# Editing an antibody Fv against bovine PDC-109

The target is seminal plasma protein PDC-109 from Bos taurus.

Target sequence: DQDEGVSTEPTQDGPAELPEDEECVFPFVYRNRKHFDCTVHGSLFPWCSLDADYVGRWKYCAQRDYAKCVFPFIYGGKKYETCTKIGSMWMSWCSLSPNYDKDRAWKYC

Starting Fv, numbered sequentially along each chain: VH: EVQLVQSGAEVKKPGASVKVSCKASGYTFTDYTMHWVRQAPGQGLEWIGYILILFGIPTYRRKFQGRVTMTADTSTSTVYMELSSLRSEDTAVYYCARPGSYEEDIGSFAYWGQGTLVTVSS VL: DVQVTQSPSSLSASVGDRVTITCRSSQSLLDSEGKNLLSWYLHKPGKAPQLLIYEGSNRLSGVPDRFSGSGSGTDFTLTISSLQPEDFATYYCQQGLKAPATFGQGTKVEIK

A model of the two together, with the target as the first chain:
Amino acid sequence: DQDEGVSTEPTQDGPAELPEDEECVFPFVYRNRKHFDCTVHGSLFPWCSLDADYVGRWKYCAQRDYAKCVFPFIYGGKKYETCTKIGSMWMSWCSLSPNYDKDRAWKYC
Amino acid sequence: EVQLVQSGAEVKKPGASVKVSCKASGYTFTDYTMHWVRQAPGQGLEWIGYILILFGIPTYRRKFQGRVTMTADTSTSTVYMELSSLRSEDTAVYYCARPGSYEEDIGSFAYWGQGTLVTVSS
Amino acid sequence: DVQVTQSPSSLSASVGDRVTITCRSSQSLLDSEGKNLLSWYLHKPGKAPQLLIYEGSNRLSGVPDRFSGSGSGTDFTLTISSLQPEDFATYYCQQGLKAPATFGQGTKVEIK
């Protein structure tokens, strides 16, 4: 079954009991760059891809959509199971990938 | 052995800028922050700010915001502090300082550079 | 900002004396792990500050055992049990719990 170019809104009488939410996929590749979190690249507001390779499916990020710490993660060849203050005096941080040494993606905890 | 070696003394006029360097050795440079502390004649120790070298993110005490810039060059293991719009009250000995190890004494400054005297006079 | 205040501002003492310096913080310096993030330094003219005590009571390796730190929360004490000639200096406490790091105003220990 096939739909064509003019966008037709679904009818307002569609079923409400089966909501379908799609979630951000991290990391995702957009224009040859890997993203480990929501990005403003090409947008006014933070967004994420719904596919690992961006093919035009995306959403704006709500607070819950931002990337979360990945545990365990490798930093300096050592494994971490929790947020760490190493390299920082007062601020805890974590990696957004299993290998910080490779991917250099991080966030404050 | 951990060492912090600072650049030499400077004499400046009001309104000028000064850039002090701190070369680190004997440890993994990016595993620690670098802090700057100064002492004016007859005064106590005053924290200026620090740089989280791992991520290249500086944080400055409010009174210095807008006049101080801290940077790090990982290829030479050197941190720089630049203070602009100098005033006579900026005359002080400036120290770089590194925190203690993460496991033991992270809330303290275990290692200090030898200090750099900056004199601001007309 | 967390303020730390030392007492006294100066004192005169003789070699062999017991010296006590206090530091009071405007808020508790206990971190989430129960550590007191209060440090003590010795500072002589023309030299960099030297860390003596970290986490309230832990002596840095190589620091003579005549130096001891005690206290918890907001009230801390540095004690020099038997003052030596090399101990005439200015002493500072410093909190490391929150940015900005802050130092006490210093206590100058002078020869009597």

All structures and binding effects here are computed estimates that only experiments could confirm.

## The heavy-chain loops and CDR-L3

Following heavy-chain p.Asp31Phe/p.Tyr50Val/p.Phe55Trp, the complex is predicted to be less stable than with the starting Fv. The candidate trades a CDR-H1 acid for an aromatic ring, and removes one CDR-H2 ring while enlarging another. Neither Fv can be placed reliably on the target, so contacts cannot explain the loss. The starting Fv remains the working design.

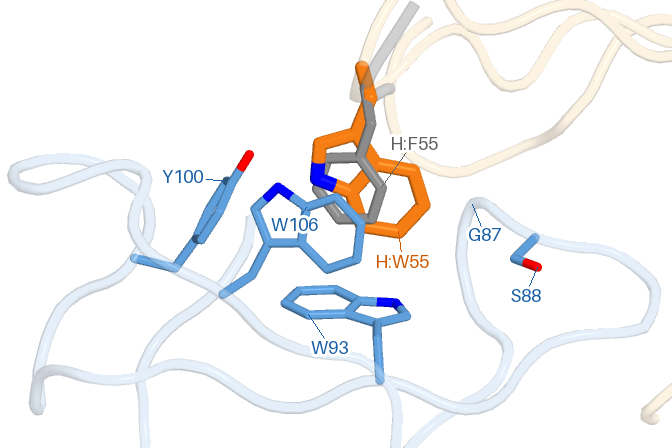
Heavy-chain p.Phe55Trp, with the old side chain in gray, the new one in orange, and target residues including Trp93, Tyr100 and Trp106 in blue. Each close-up shows one of several predicted models, with close polar atoms joined by dashes; the text goes by what most predictions agree on, which may be fewer bonds.

Per the model, heavy-chain p.Tyr50Phe with light-chain p.Ala101Tyr lowers affinity for the target. CDR-H2 loses a hydroxyl and CDR-L3 gains a bulky ring, but the binding geometry stays too uncertain to show which matters.

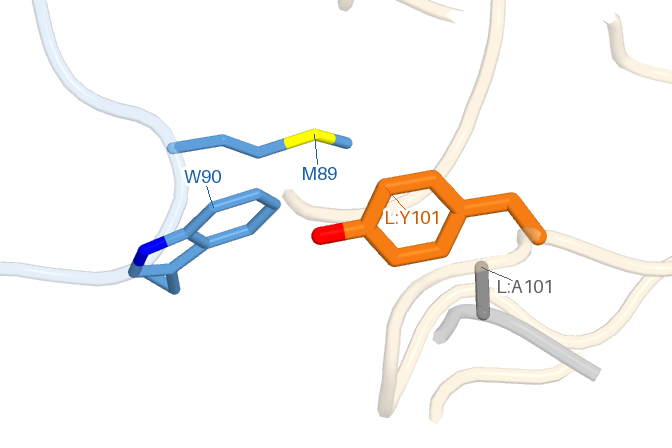
Light-chain p.Ala101Tyr with target Met89 and Trp90.

The heavy-chain p.His35Val/p.Gly107Val candidate behaves as a compromised binder in the predictions. Branched valines replace a polar ring in CDR-H1 and a flexible glycine in CDR-H3. Either could alter loop shape, although there is no dependable structure to check.

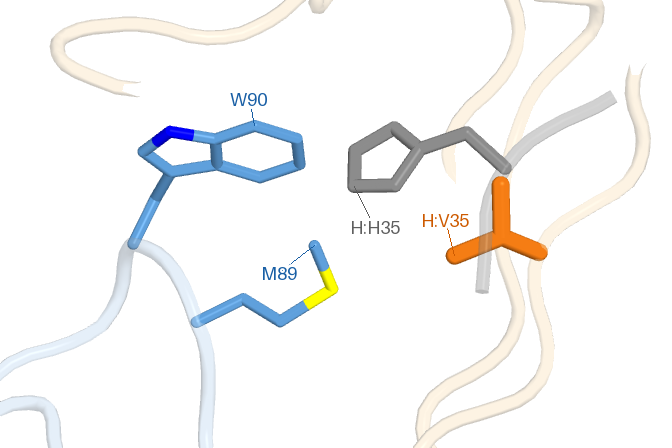
Heavy-chain p.His35Val with target Met89 and Trp90.

Following heavy-chain p.Thr30Tyr/p.Asp31Tyr/p.Phe55Ile, the modelled complex is less stable. Small polar residues in CDR-H1 become large aromatics, and a CDR-H2 ring becomes aliphatic. The contacts remain unresolved.

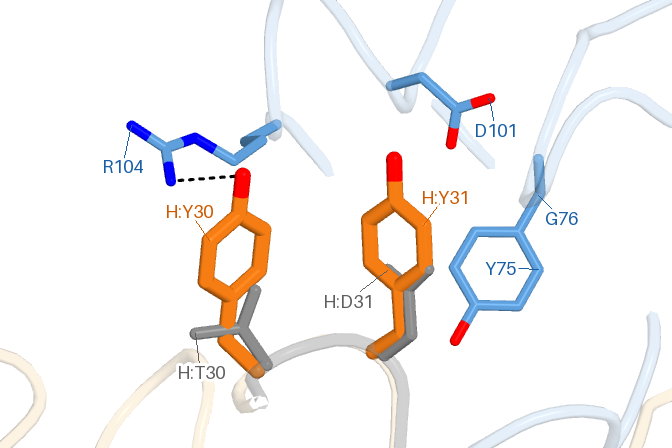
Heavy-chain p.Thr30Tyr/p.Asp31Tyr with target Tyr75, Gly76, Asp101 and Arg104, the old binder overlaid on the new pose.

Per the model, heavy-chain p.Ile106Glu with light-chain p.Gly96Ser/p.Ala99Pro leaves affinity about the same. Adding an acid to CDR-H3 and restricting the CDR-L3 backbone yields no settled binding mode, and the candidate is set aside.

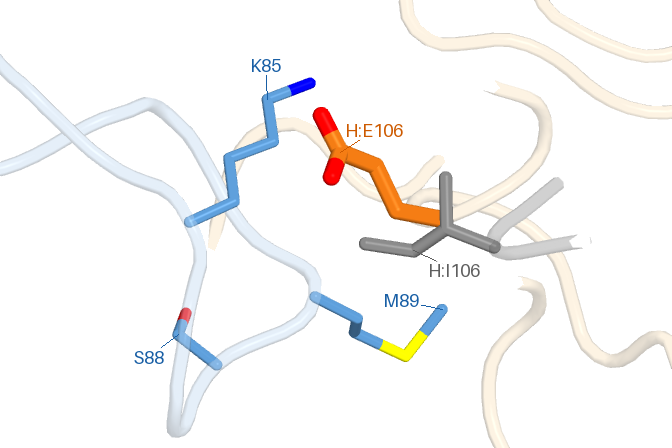
Heavy-chain p.Ile106Glu with target Lys85, Ser88 and Met89.

The candidate pairing heavy-chain p.Asp105Ser with light-chain p.Gly96Ser is predicted to bind about as well as the working design. It removes a CDR-H3 charge and adds a small polar side chain to CDR-L3. Its placement is unclear, and neither edit is kept.

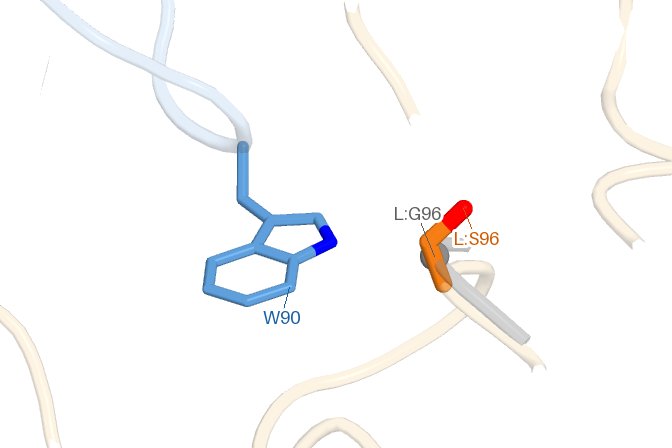
Light-chain p.Gly96Ser with target Trp90.

Following heavy-chain p.Leu54Met with light-chain p.Gly96Thr/p.Ala99Tyr, the computed complex is probably less stable. CDR-H2 receives a flexible, unbranched side chain while CDR-L3 grows bulkier. No trustworthy contacts account for the likely decline.

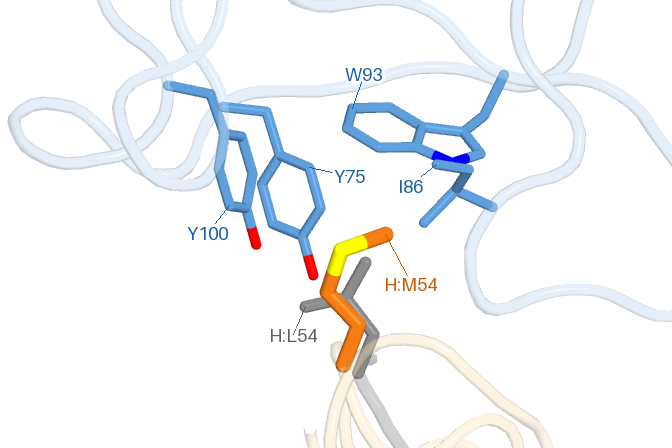
Heavy-chain p.Leu54Met with target Tyr75, Ile86, Trp93 and Tyr100.

Per the model, heavy-chain p.Tyr50Phe with light-chain p.Leu97Trp lowers affinity, again without a defined interface. Both candidates lacking only the hydroxyl at heavy-chain position 50 fare poorly, but each also adds an aromatic to CDR-L3, so the hydroxyl cannot be singled out.

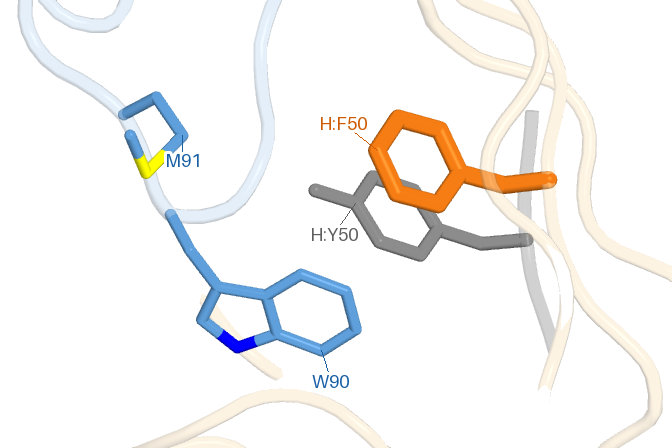
Heavy-chain p.Tyr50Phe with target Trp90 and Met91.

The heavy-chain p.Thr30His/p.Asp31Met candidate behaves as a weaker binder in the model. Its orientation is also uncertain, but with both edits confined to CDR-H1, the result suggests that the small polar pair suits this loop better than these larger residues. The working design is still the starting Fv.

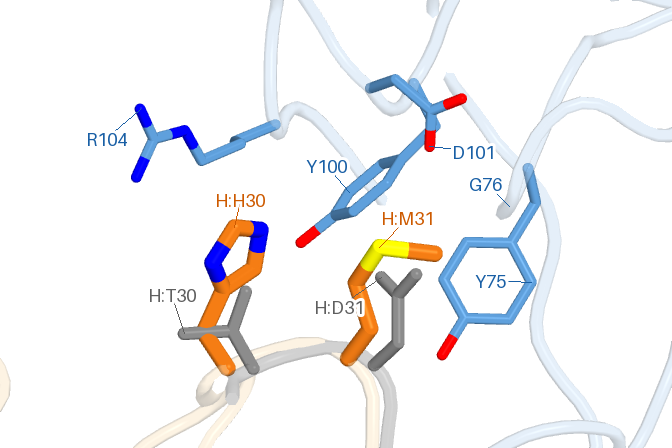
Heavy-chain p.Thr30His/p.Asp31Met with target residues including Tyr75, Tyr100 and Arg104, the old binder overlaid on the new pose.

## CDR-H2, CDR-H3 and the light-chain loops

Following heavy-chain p.Leu54Ile with light-chain p.Leu37Ile/p.Gly96Asn, the complex is predicted to be more stable, and the Fv now takes a defined position on the target. In CDR-H2, heavy-chain Ile54 nestles against target Tyr75, Gly87, Trp93 and Tyr100, with a backbone hydrogen bond to Tyr100. A compact hydrophobic side chain plausibly suits this aromatic patch.

In CDR-L3, light-chain Asn96 rests against target Met89 and forms a backbone hydrogen bond to target Trp90. Light-chain Ile37, in CDR-L1, makes no persistent contact. The gain cannot be assigned to one edit, and all three enter the working design.

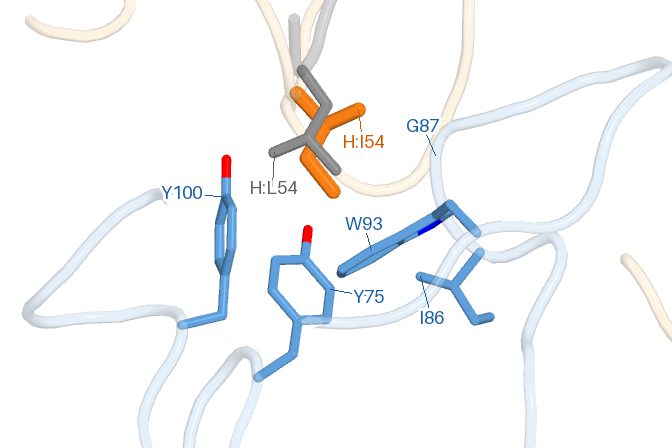
Heavy-chain p.Leu54Ile with target Tyr75, Ile86, Gly87, Trp93 and Tyr100.

Per the model, heavy-chain p.Ala110Leu with light-chain p.Glu33Lys sharply lowers affinity. Neither original residue consistently touches the target, yet the defined binding mode disappears, so direct contacts offer no explanation. Extra bulk at the base of CDR-H3 or the charge reversal in CDR-L1 may act indirectly.

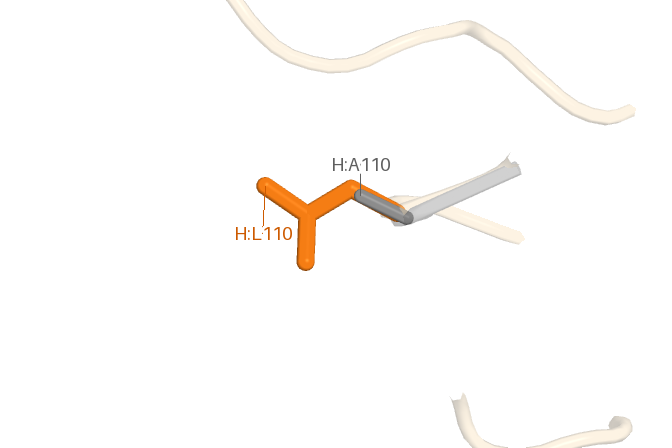
Heavy-chain p.Ala110Leu, the old binder overlaid on the new pose, with no target residue near enough to draw.

The candidate combining heavy-chain p.Phe55Tyr/p.Ile106Phe with light-chain p.Leu97Tyr is modelled as a severely compromised binder and cannot be placed reliably. In the working design, heavy-chain Phe55 lies against target Trp93, Tyr100 and Trp106, heavy-chain Ile106 grazes target Met89, and light-chain Leu97 makes a backbone hydrogen bond to target Trp90. Burying a hydroxyl among the target's rings could be costly, but either of the other new aromatics could also disturb the fit.

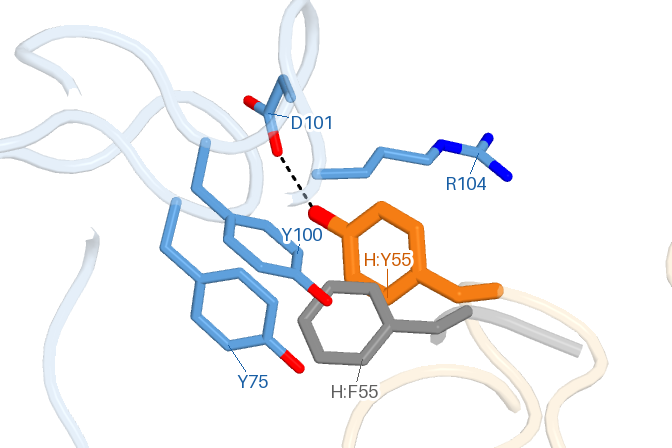
Heavy-chain p.Phe55Tyr with target Tyr75, Tyr100, Asp101 and Arg104, the old binder overlaid on the new pose.

## Around the target loop from Lys85 to Trp90

Following heavy-chain p.Gly107Tyr with light-chain p.Ala99Pro, the predicted complex is more stable. Where the CDR-H3 glycine only brushes target Met89, tyrosine packs against it and hydrogen-bonds to target Lys85, a setting suited to a ring with a polar tip. Light-chain Pro99 lies against target Trp90 as alanine does, while the backbone bond from light-chain Leu97 to that tryptophan is lost.

The new contacts suggest that the tyrosine contributes, although proline may also help by stiffening CDR-L3. Both edits are carried forward.

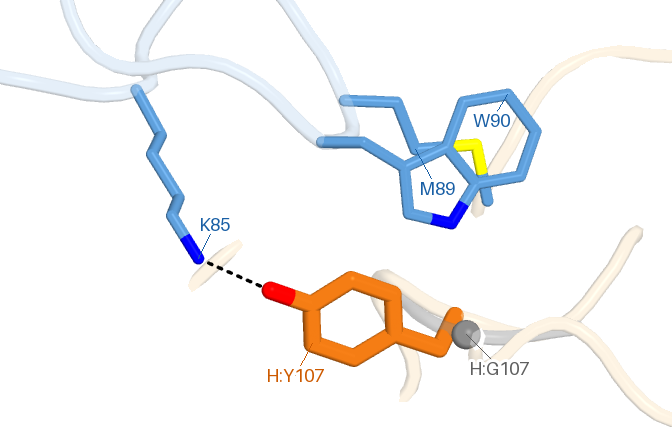
Heavy-chain p.Gly107Tyr with target Lys85, Met89 and Trp90.

Per the model, heavy-chain p.Thr33Ser/p.Ile53Pro with light-chain p.Leu60Ala slightly boosts affinity. In CDR-H1, heavy-chain Thr33 packs against target Ser88, whereas the smaller serine only skims target Gly87 and Met89. Heavy-chain position 53 in CDR-H2 and light-chain position 60 in CDR-L2 have no lasting target contact before or after. The contacts do not explain this small gain, but the candidate becomes the working design.

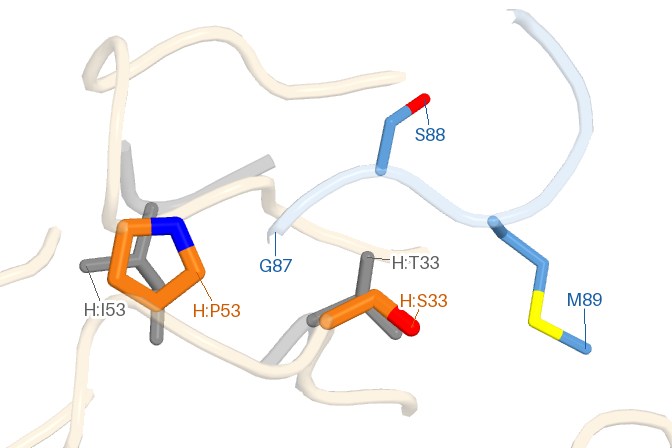
Heavy-chain p.Thr33Ser/p.Ile53Pro with target Gly87, Ser88 and Met89.

The candidate with heavy-chain p.Tyr50Val/p.Ile57Tyr and light-chain p.Pro99Trp behaves as a compromised binder in the predictions. Heavy-chain Tyr50 packs against target Trp90, which valine hardly reaches. At heavy-chain position 57, the contact moves from target Trp106 to Tyr108, while light-chain Trp99 keeps the proline's contact with target Trp90.

Elsewhere, heavy-chain His35 loses its packing against target Trp90, and heavy-chain Tyr107 loses its hydrogen bond to target Lys85. A looser enclosure around the target tryptophan is a plausible cause, and the edits are dropped.

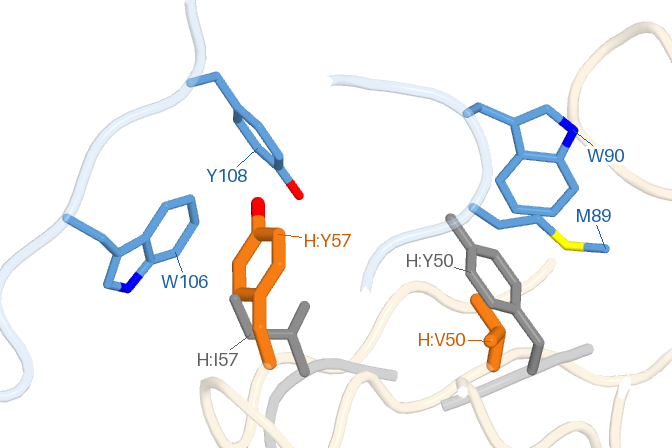
Heavy-chain p.Tyr50Val/p.Ile57Tyr with target Met89, Trp90, Trp106 and Tyr108.

Following heavy-chain p.Asp105Ser with light-chain p.Asn96Ser, the modelled complex is less stable. In the working design, light-chain Asn96 now packs against both target Met89 and Trp90. Serine keeps the backbone hydrogen bond to Trp90 but loses that packing. Heavy-chain position 105 has no regular contact in either form.

The interface also shifts: the backbone bond of heavy-chain Ile54 moves from target Tyr100 to Arg104, while heavy-chain Phe109 and light-chain Ala101 meet target Met89 and Trp90, respectively. Serine may be too short to replace asparagine, although an effect of the lost CDR-H3 charge cannot be excluded.

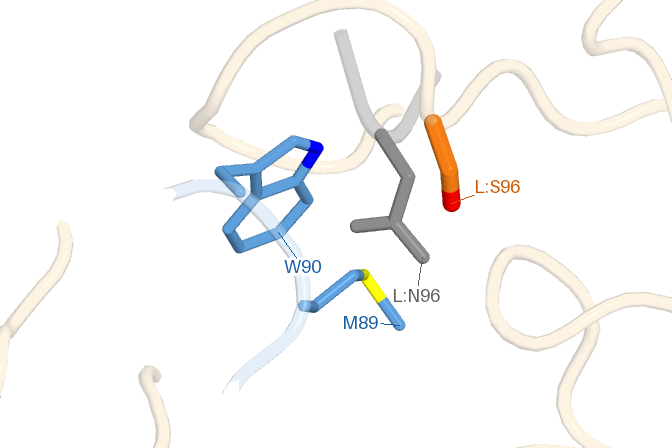
Light-chain p.Asn96Ser with target Met89 and Trp90.

## The aromatic patch and the CDR-H3 edge

Per the model, heavy-chain p.Ile54Trp/p.Ile106Phe with light-chain p.Asn96Val greatly lowers affinity, leaving no dependable binding geometry. Tryptophan may be too large for the space that heavy-chain Ile54 fills among target Tyr75, Gly87, Trp93 and Tyr100. Valine also changes the shape and polarity of a light-chain contact with target Met89 and Trp90. Phenylalanine at heavy-chain position 106, where isoleucine just reaches target Met89, accompanies a large loss for the second time, though never alone.

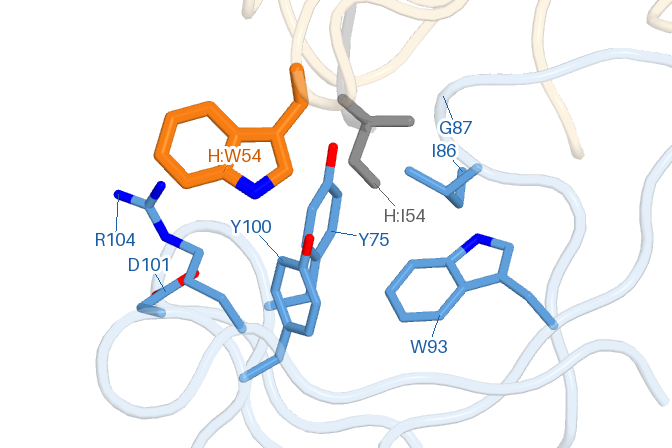
Heavy-chain p.Ile54Trp with target residues including Tyr75, Gly87, Trp93 and Tyr100.

The candidate carrying heavy-chain p.Tyr102Glu and light-chain p.Asn96Ser/p.Pro99Ala is predicted to be a far weaker binder, with no settled orientation. In the working design, heavy-chain Tyr102 of CDR-H3 leans on target Ile86 and hydrogen-bonds to the backbone of target Gly87. A charged glutamate is likely a poor substitute beside that hydrophobic side chain. The light-chain edits also shrink residues that touch target Trp90, so the loss may be shared.

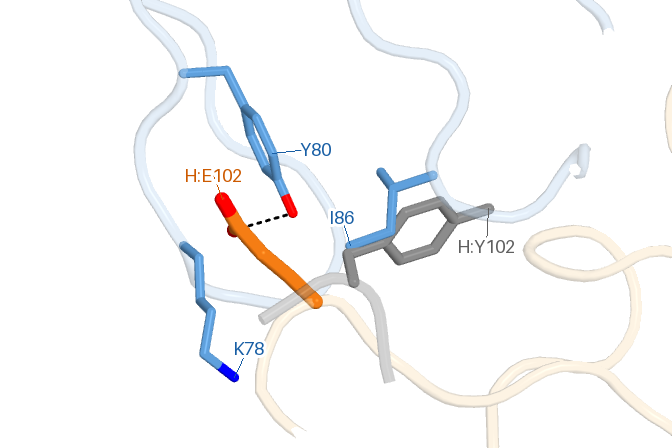
Heavy-chain p.Tyr102Glu with target Lys78, Tyr80 and Ile86, the old binder overlaid on the new pose.

Following heavy-chain p.Ile106Glu with light-chain p.Ala101Ser, the computed complex is more stable, and both edits are kept. The glutamate, like the isoleucine, makes only glancing contact with target Met89, and light-chain position 101 has no sustained contact either way. Contacts do not explain the gain, though polar residues may suit these peripheral sites. The same glutamate appears with other edits in an earlier neutral candidate, so any benefit may depend on context.

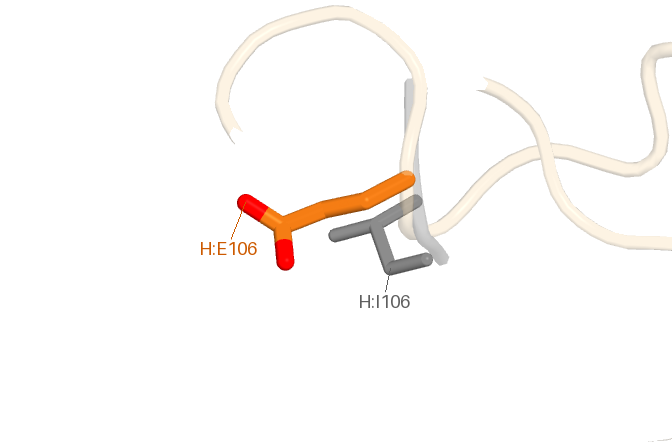
Heavy-chain p.Ile106Glu, with no target residue near enough to draw.

## The interface as a whole

This last candidate is the best overall. It is predicted to bind far better than the starting Fv, with moderate confidence in the modelled interface. It carries heavy-chain p.Thr33Ser/p.Ile53Pro/p.Leu54Ile/p.Ile106Glu/p.Gly107Tyr and light-chain p.Leu37Ile/p.Leu60Ala/p.Gly96Asn/p.Ala99Pro/p.Ala101Ser.

Final Fv: VH: EVQLVQSGAEVKKPGASVKVSCKASGYTFTDYSMHWVRQAPGQGLEWIGYILPIFGIPTYRRKFQGRVTMTADTSTSTVYMELSSLRSEDTAVYYCARPGSYEEDEYSFAYWGQGTLVTVSS VL: DVQVTQSPSSLSASVGDRVTITCRSSQSLLDSEGKNILSWYLHKPGKAPQLLIYEGSNRASGVPDRFSGSGSGTDFTLTISSLQPEDFATYYCQQNLKPPSTFGQGTKVEIK

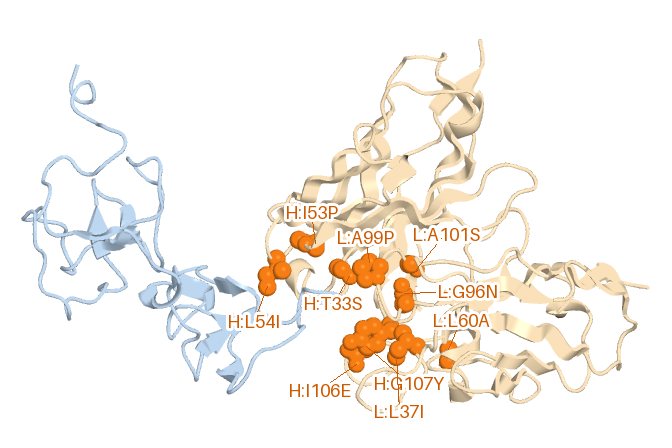
The final complex, with the target in pale blue, the binder in pale orange, and side chains that differ from the start as orange spheres.

On the target's aromatic patch of Tyr75, Trp93, Tyr100 and Trp106, the predictions favor hydrophobic CDR-H2 side chains of moderate size: heavy-chain Ile54, Phe55 and Ile57. Beside them, they favor the small polar heavy-chain Thr30 and Asp31, both hydrogen-bonded to target Tyr75.

Along the target loop, the favored design uses rings that can both pack and hydrogen-bond, with heavy-chain Tyr102 at target Ile86 and Gly87, and heavy-chain Tyr107 at target Lys85 and Met89. Heavy-chain Leu52 covers target Ser88. Target Met89 and Trp90 are enclosed by heavy-chain His35, Trp47, Tyr50 and Pro99 together with light-chain Asn96 and Pro99.

The predictions disfavor candidates that enlarge heavy-chain positions 30 and 31, remove the rings at heavy-chain 35, 50 or 102, replace heavy-chain Phe55, put large aromatics at heavy-chain 54 or 106 or into CDR-L3, or exchange light-chain Asn96 for serine or valine. Because every candidate combines edits, these preferences for single positions remain inferences.